Engineer: The site on this bacterial UspA domain-containing protein mixes greasy and aromatic side chains with amides and acids, on helices and an adjoining loop. How does a nanobody cover the greasy parts while satisfying the polar ones?

The target is MGMVSTEAPMMRRPVSPRPLVVIRFDDPNVEYEQAVYMAVNEALDRYPDAQFELVAVTPTQGNAAKVAIETTRARRNAEKVLRSLTQMGLTSDRIILSSLSNDQIDSNEVHLYIR

The starting nanobody is EVQLQASGGGLVQAGGSLRLSCAASGRTSSVVEAAWFRQAPGKEREFVTAIVLSIGIASYTDSVKGRFTISRDNAKNTVYLEMNSLKPEDTAVYYCATRNELLGRRNYRPEAFDYWGQGTQVTVSS

Analyst: Every structure and outcome here is a model's prediction, with nothing measured. Numbering runs sequentially along each chain, and substitutions are always in the binder.

Initially, binder Val52, Ile55 and Ile57 in CDR2 gather around target Tyr37. The CDR3 backbone hydrogen-bonds to target Asn41, Asp45 and Gly89. Each candidate is made from the incumbent, the best design so far.

Engineer: Do Ile55Leu and Ile57Ala in CDR2, with Leu103Trp in CDR3, leave binding unchanged?

Analyst: No, predicted binding goes down. Both isoleucines lie against target Tyr37, with Ile55 also reaching Met88, while binder Leu103 only grazes target Leu44. The candidate has no reliable pose. Reshaping and shrinking the cover over Tyr37 may cost packing, but the tryptophan could also be responsible.

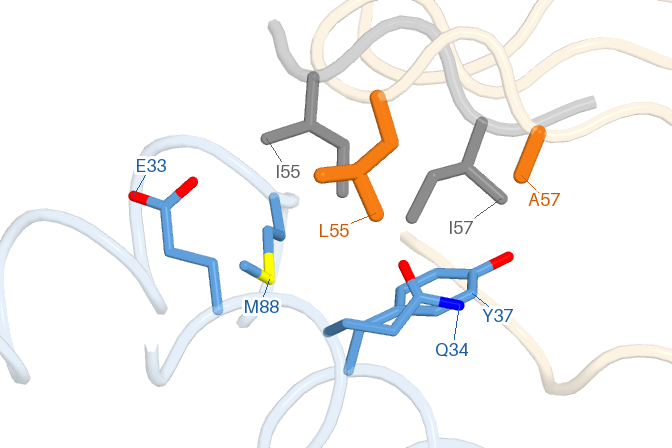
Ile55Leu and Ile57Ala near target Tyr37 and Met88, with old side chains gray, new ones orange and target residues blue. These views use one predicted model apiece and draw its polar contacts as dashes; the description keeps to bonds found in a majority of the models.

Engineer: Is the variant with Leu102Met and Arg106Lys, both in CDR3, a stronger binder?

Analyst: Yes, it is predicted to be far stronger, and becomes the incumbent. Binder Leu102 touches target Met88 and Gly89. Methionine keeps those contacts and the backbone bond to Gly89, and adds Tyr37, Val40, Asn41 and Leu44. Its flexible, unbranched chain probably fits this largely nonpolar patch better. Binder Lys106 holds target Asp45 as arginine does, while binder Ser54 loses a hydrogen bond to target Gln87.

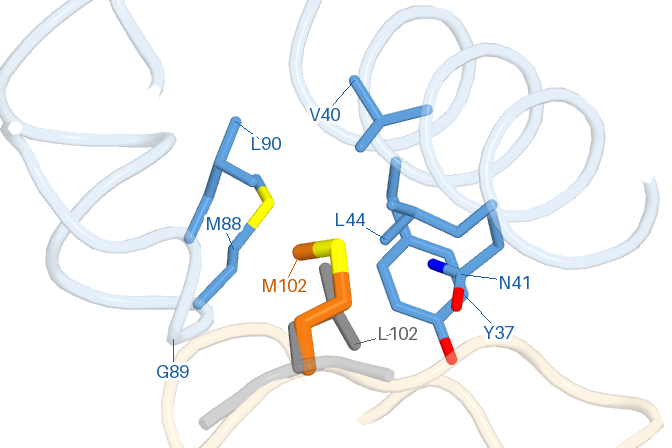
Leu102Met among target Tyr37, Val40, Leu44 and Met88.

Engineer: Good or bad for binding: Ile55Asn with Ile57Thr?

Analyst: Very bad, by prediction. In the incumbent, these CDR2 isoleucines together cover target Glu33, Gln34, Tyr37 and Met88. With both made polar, the candidate finds no dependable placement. Losing so much hydrocarbon beside an aromatic ring is a plausible cause.

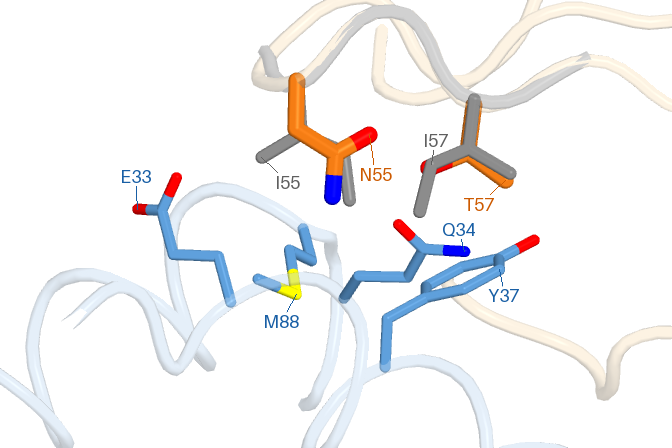
Ile55Asn and Ile57Thr overlaid on the incumbent's pose, near target Gln34, Tyr37 and Met88.

Engineer: Suppose I claim the Ile57Asn, Lys106Pro variant and the incumbent bind about equally. True or false?

Analyst: False; the variant is expected to bind far worse, and its pose is uncertain. Asparagine puts an amide where isoleucine meets target Gln34 and Tyr37. Proline has no backbone NH, so it could break the bond that binder Lys106 makes to target Asp45.

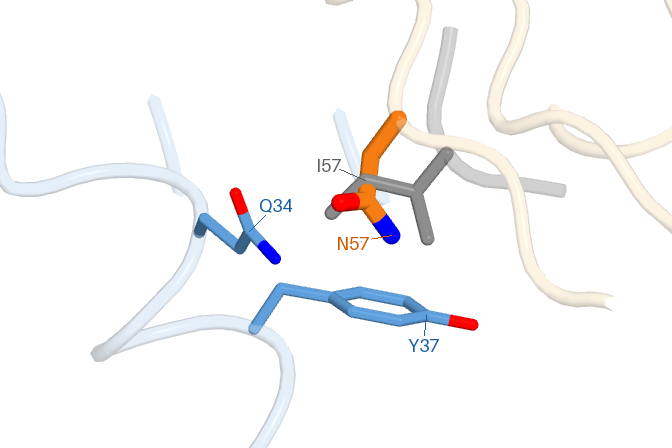
Ile57Asn beside target Gln34 and Tyr37.

Engineer: Do Glu101Thr, Leu103Phe and Tyr108Trp, all in CDR3, help or hurt?

Analyst: They hurt predicted binding badly. Binder Glu101 rests on target Thr91, whereas the shorter threonine only brushes Gly89. The larger rings gain nothing: phenylalanine still just grazes target Leu44, and tryptophan loses the tyrosine's faint contact with target Tyr37. Lost reach at 101 may contribute.

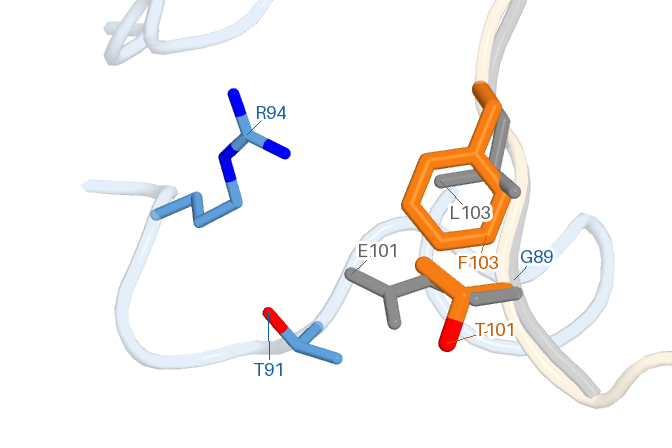
Glu101Thr and Leu103Phe with target Gly89, Thr91 and Arg94.

Engineer: Do Ile57Val and Met102Leu leave binding unchanged?

Analyst: No, computed binding falls steeply. Valine keeps target Tyr37 but loses Gln34. Leucine retains target Leu44 and Gly89, backbone bond included, but gives up Tyr37, Val40, Asn41 and Met88. This roughly mirrors the earlier gain and suggests that methionine's reach matters, although neither comparison changes it alone.

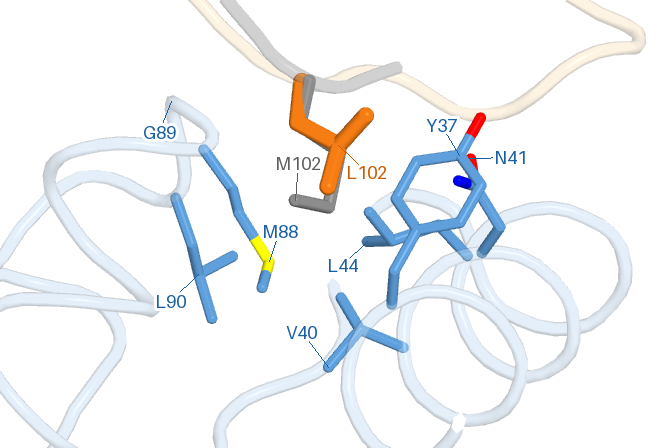
Met102Leu among target Tyr37, Val40, Leu44 and Met88.

Engineer: Is the variant with Val32Thr in CDR1 and Lys106Arg a stronger binder?

Analyst: No, it is modelled as weaker. Threonine sits on target Met88 and Gly89 just as valine does, and arginine keeps the hold on target Asp45, so the contacts don't explain the drop. A hydroxyl against a greasy surface might carry a cost.

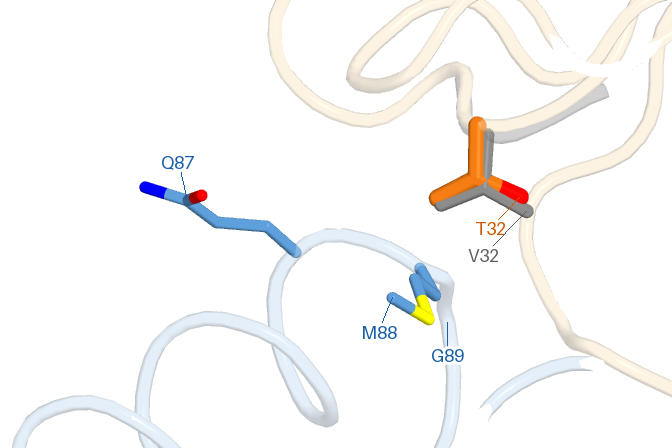
Val32Thr beside target Gln87, Met88 and Gly89.

Engineer: Good or bad: Val32Ala, with Asn100Thr and Leu103Lys in CDR3?

Analyst: Good, the prediction says, and this is the new incumbent. The contacts offer little explanation. Alanine sits more lightly than valine on target Met88 and Gly89, threonine gains a faint touch on Gly89, and binder Met102 loses target Leu44. Lysine skims Leu44 and Asp45, where its positive charge may suit the acid.

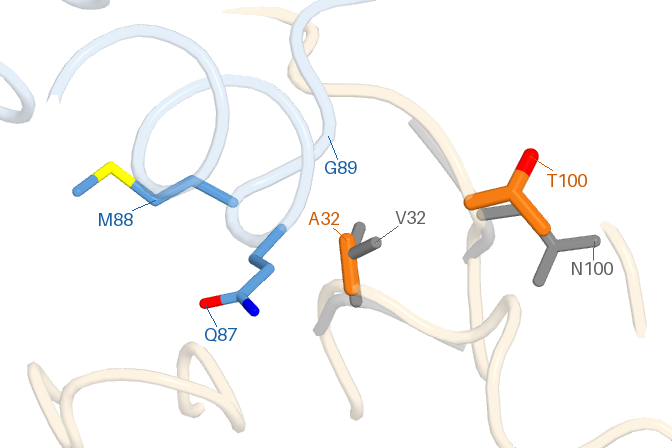
Val32Ala and Asn100Thr near target Gln87, Met88 and Gly89.

Engineer: My claim is that Ile57Thr with Arg105Leu in CDR3 binds about as well as the incumbent. True or false?

Analyst: False; predicted binding improves, and both substitutions carry forward. Threonine keeps target Tyr37 and turns simple contact with Gln34 into a hydrogen bond. Leucine, like arginine, lies on target Tyr37, Met38 and Asn41 and bonds to Asp45 through its backbone, so that spot appears not to need a charge. Threonine's success here also casts suspicion on Ile55Asn in their earlier pairing.

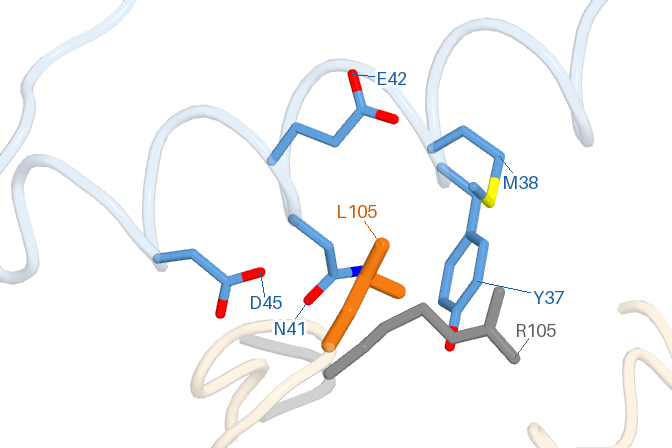
Arg105Leu against target Tyr37, Met38 and Asn41.

Engineer: Do Ser54Ala in CDR2, with Met102Ile and Gly104Ser in CDR3, help or hurt?

Analyst: They hurt greatly in the prediction, leaving no trustworthy pose. In the incumbent, Ser54 touches target Gln87, Met102 spans target Tyr37, Val40 and Met88 through Leu90, and Gly104 bonds through its backbone to target Asn41. Branched isoleucine may lack methionine's reach, and serine may crowd the space glycine leaves free.

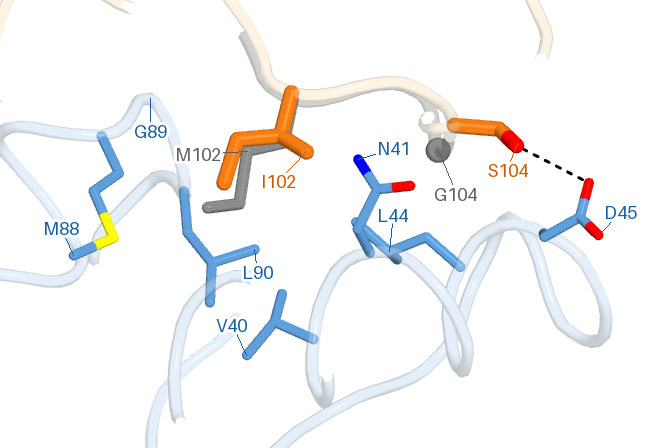
Met102Ile and Gly104Ser near target Val40, Asn41 and Met88.

Engineer: Do Ala32Gly, Gly104Asp and Lys106Leu leave binding unchanged?

Analyst: No, expected binding drops sharply, and the placement is unresolved. Binder Ala32 has only light contacts to lose. The other substitutions add a negative charge and remove a positive one near target Asp45, which could be repulsive. Aspartate might also disturb the backbone bond to target Asn41.

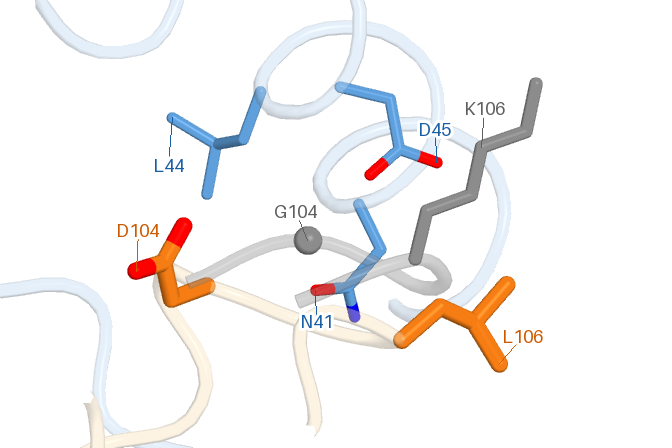
Lys106Leu and Gly104Asp overlaid on the incumbent's pose, near target Asn41, Leu44 and Asp45.

Engineer: Is the variant with Glu33Asp in the binder's CDR1 and Leu105Tyr a stronger binder?

Analyst: No, it is predicted to be much weaker. Tyrosine keeps leucine's contacts with target Tyr37, Met38, Asn41 and Asp45, while the shortened acid trades a faint touch on target Tyr37 for one on Met88. Such small contact changes don't account for the loss, and either substitution could be behind it.

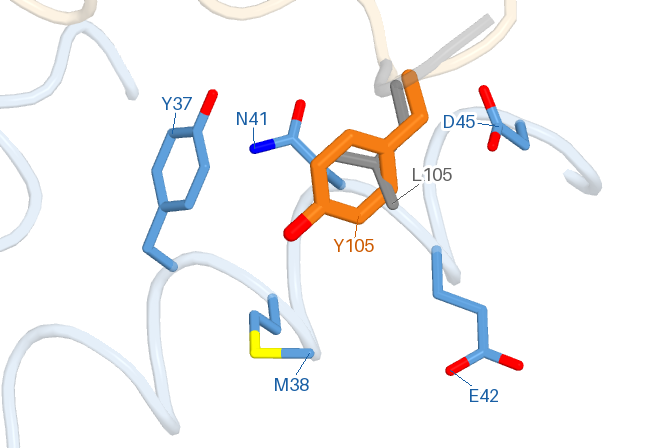
Leu105Tyr beside target Tyr37, Met38, Asn41 and Glu42.

Engineer: Good or bad: Ser54Met, Glu101Leu and Leu105His?

Analyst: Very bad for modelled binding. Methionine extends beyond target Gln87 to Ser84 and Met88, but leucine barely reaches Thr91, and histidine loses Tyr37 and Met38. Binder Ile55, Thr57 and Met102 also lose target Met88, Tyr37 and Leu90, respectively. The added contacts at the edge seem poor compensation for a loosened center.

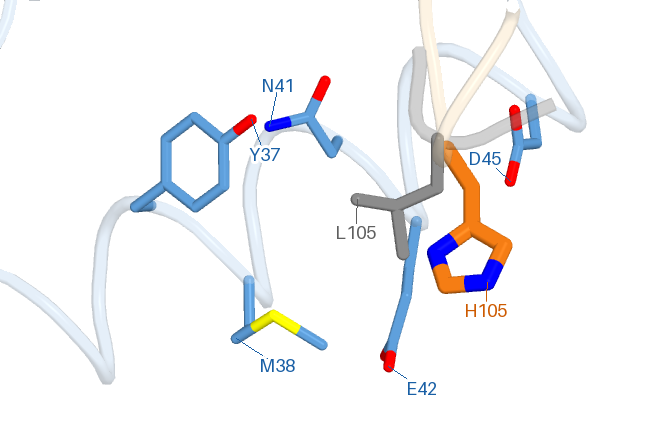
Leu105His beside target Tyr37, Met38 and Asn41.

Engineer: True or false: the Ser54Phe, Leu105Ile variant and the incumbent bind about equally?

Analyst: False; its computed binding is far worse. Phenylalanine also adds target Ser84 and Met88. Isoleucine keeps target Asn41 and the Asp45 bond but loses Tyr37 and Met38. It is as greasy as leucine, so branching next to the backbone may be the problem, unless the bulk at 54 shifts the binder.

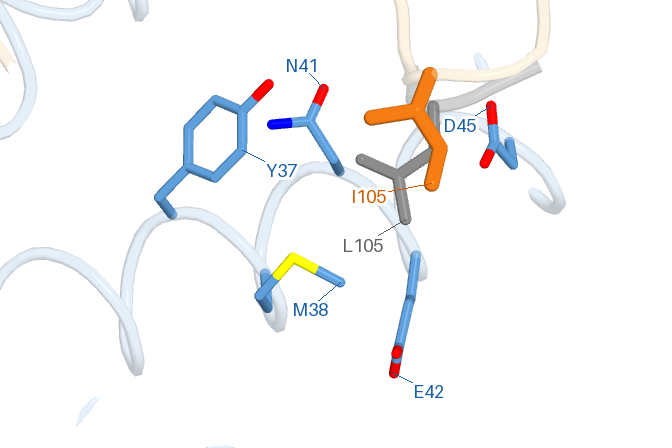
Leu105Ile beside target Tyr37, Met38 and Asn41.

Engineer: Do Gly104Phe and Leu105Thr help or hurt?

Analyst: They hurt severely, according to the prediction, and no clear pose emerges. A large ring replaces the glycine that bonds to target Asn41, possibly forcing the loop away. Threonine is short and branches like isoleucine, so it may miss target Tyr37 and Met38.

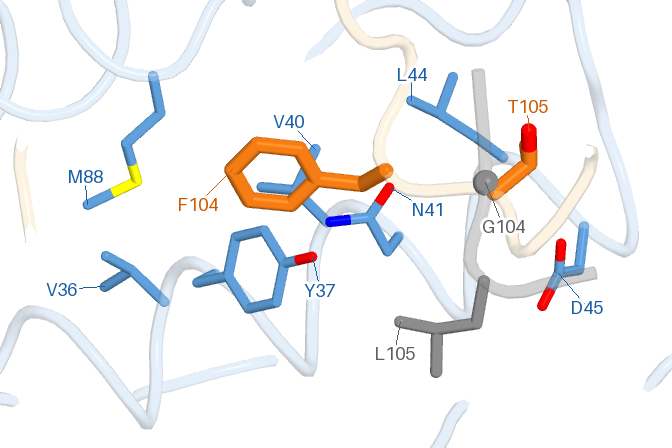
Gly104Phe and Leu105Thr overlaid on the incumbent's pose, near target Tyr37, Val40, Asn41 and Asp45.

Engineer: Do Ile55Leu and Gly104Tyr leave binding unchanged?

Analyst: No, predicted binding plunges, again without a settled pose. Leucine alters the shape that fits against target Glu33, Tyr37 and Met88, and tyrosine adds bulk beside Asn41. Every replacement of binder Gly104 so far accompanies a lost pose, suggesting little room there, though none is made alone.

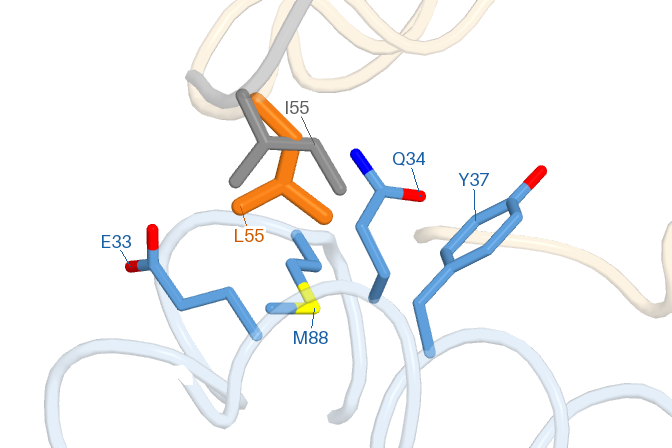
Ile55Leu overlaid on the incumbent's pose, near target Glu33, Tyr37 and Met88.

Engineer: Is the variant with binder Glu33Trp, Met102Ser and Lys103Trp a stronger binder?

Analyst: No, it is expected to be far weaker, and cannot be placed reliably. Serine is probably too small and polar to cover target Tyr37, Val40, Met88 and Leu90 as methionine does. Both tryptophans replace charged residues that only skim the target, and may add bulk without a matching hollow.

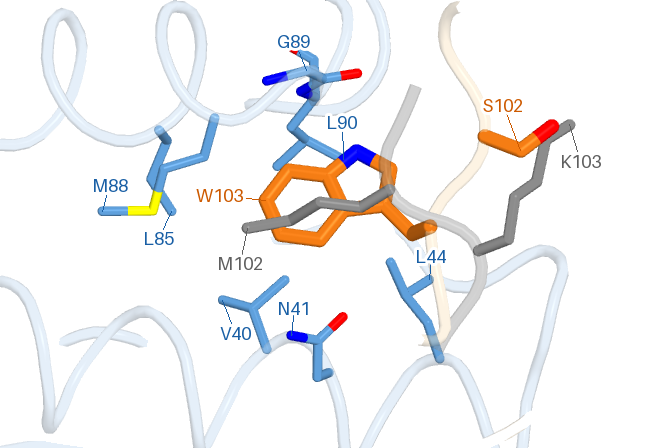
Met102Ser and Lys103Trp near target Val40, Leu44, Met88 and Leu90.

Engineer: Good or bad: Thr100Ser, Leu105Phe and Asn107Glu, all in CDR3?

Analyst: Good for predicted binding, and all three are kept. Phenylalanine retains leucine's contacts and the Asp45 bond while adding target Glu42, and binder Val52 gains target Met88. Serine still only brushes target Gly89, and neither residue at 107 makes steady contact. The ring's broader coverage is a plausible contributor, but tyrosine's poor showing alongside Glu33Asp warns that not every ring need work.

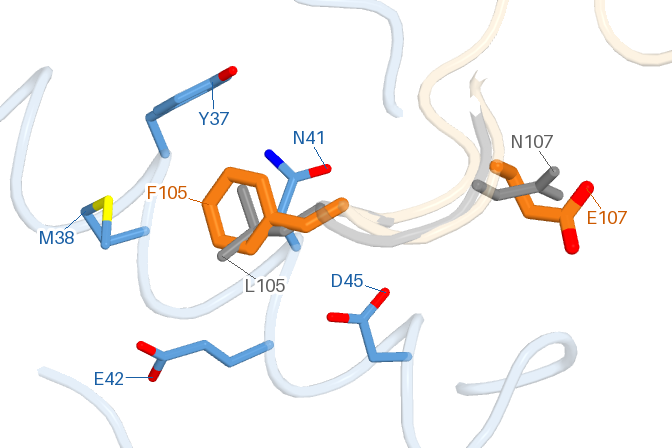
Leu105Phe against target Tyr37, Met38, Asn41 and Glu42.

Engineer: Which design comes out best overall?

Analyst: That last candidate, with a confidently modelled interface and far better predicted binding than the start. It carries Val32Ala, Ile57Thr, Asn100Ser, Leu102Met, Leu103Lys, Arg105Phe, Arg106Lys and Asn107Glu.

Its sequence is EVQLQASGGGLVQAGGSLRLSCAASGRTSSVAEAAWFRQAPGKEREFVTAIVLSIGTASYTDSVKGRFTISRDNAKNTVYLEMNSLKPEDTAVYYCATRSEMKGFKEYRPEAFDYWGQGTQVTVSS

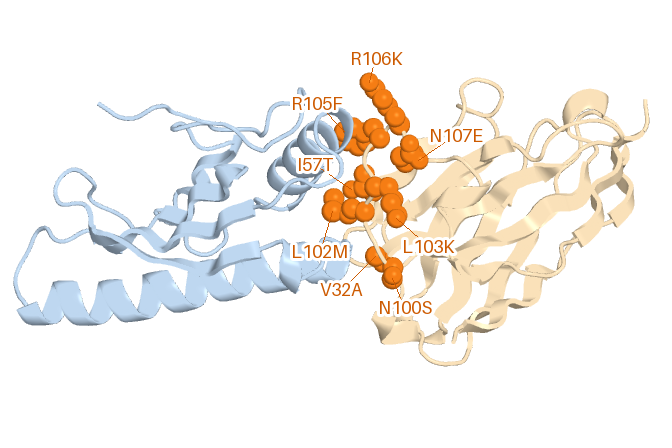
The final complex, with the target pale blue, the binder pale orange and side chains that differ from the start as orange spheres.

Engineer: So what does this target want from a binder?

Analyst: The predictions favor nonpolar cover around target Tyr37 and Met88, supplied by binder Val52, Ile55 and a long, flexible Met102. At binder position 105, they favor leucine or phenylalanine reaching target Tyr37 and Met38. Binder Thr57 touches the same tyrosine while hydrogen-bonding to target Gln34.

The target's other polar anchors are met by backbone: binder Met102 bonds to Gly89, Gly104 to Asn41, and Phe105 and Lys106 to Asp45. The favored designs keep glycine at 104, lysine at 106, glutamate at 101 against target Thr91, and small residues at 32 and 54.

The predictions argue against a side chain at 104, replacing Ile55 or Met102, early branching or histidine at 105, proline at 106, and large rings at 103. Because every candidate combines substitutions, each of these preferences remains an inference.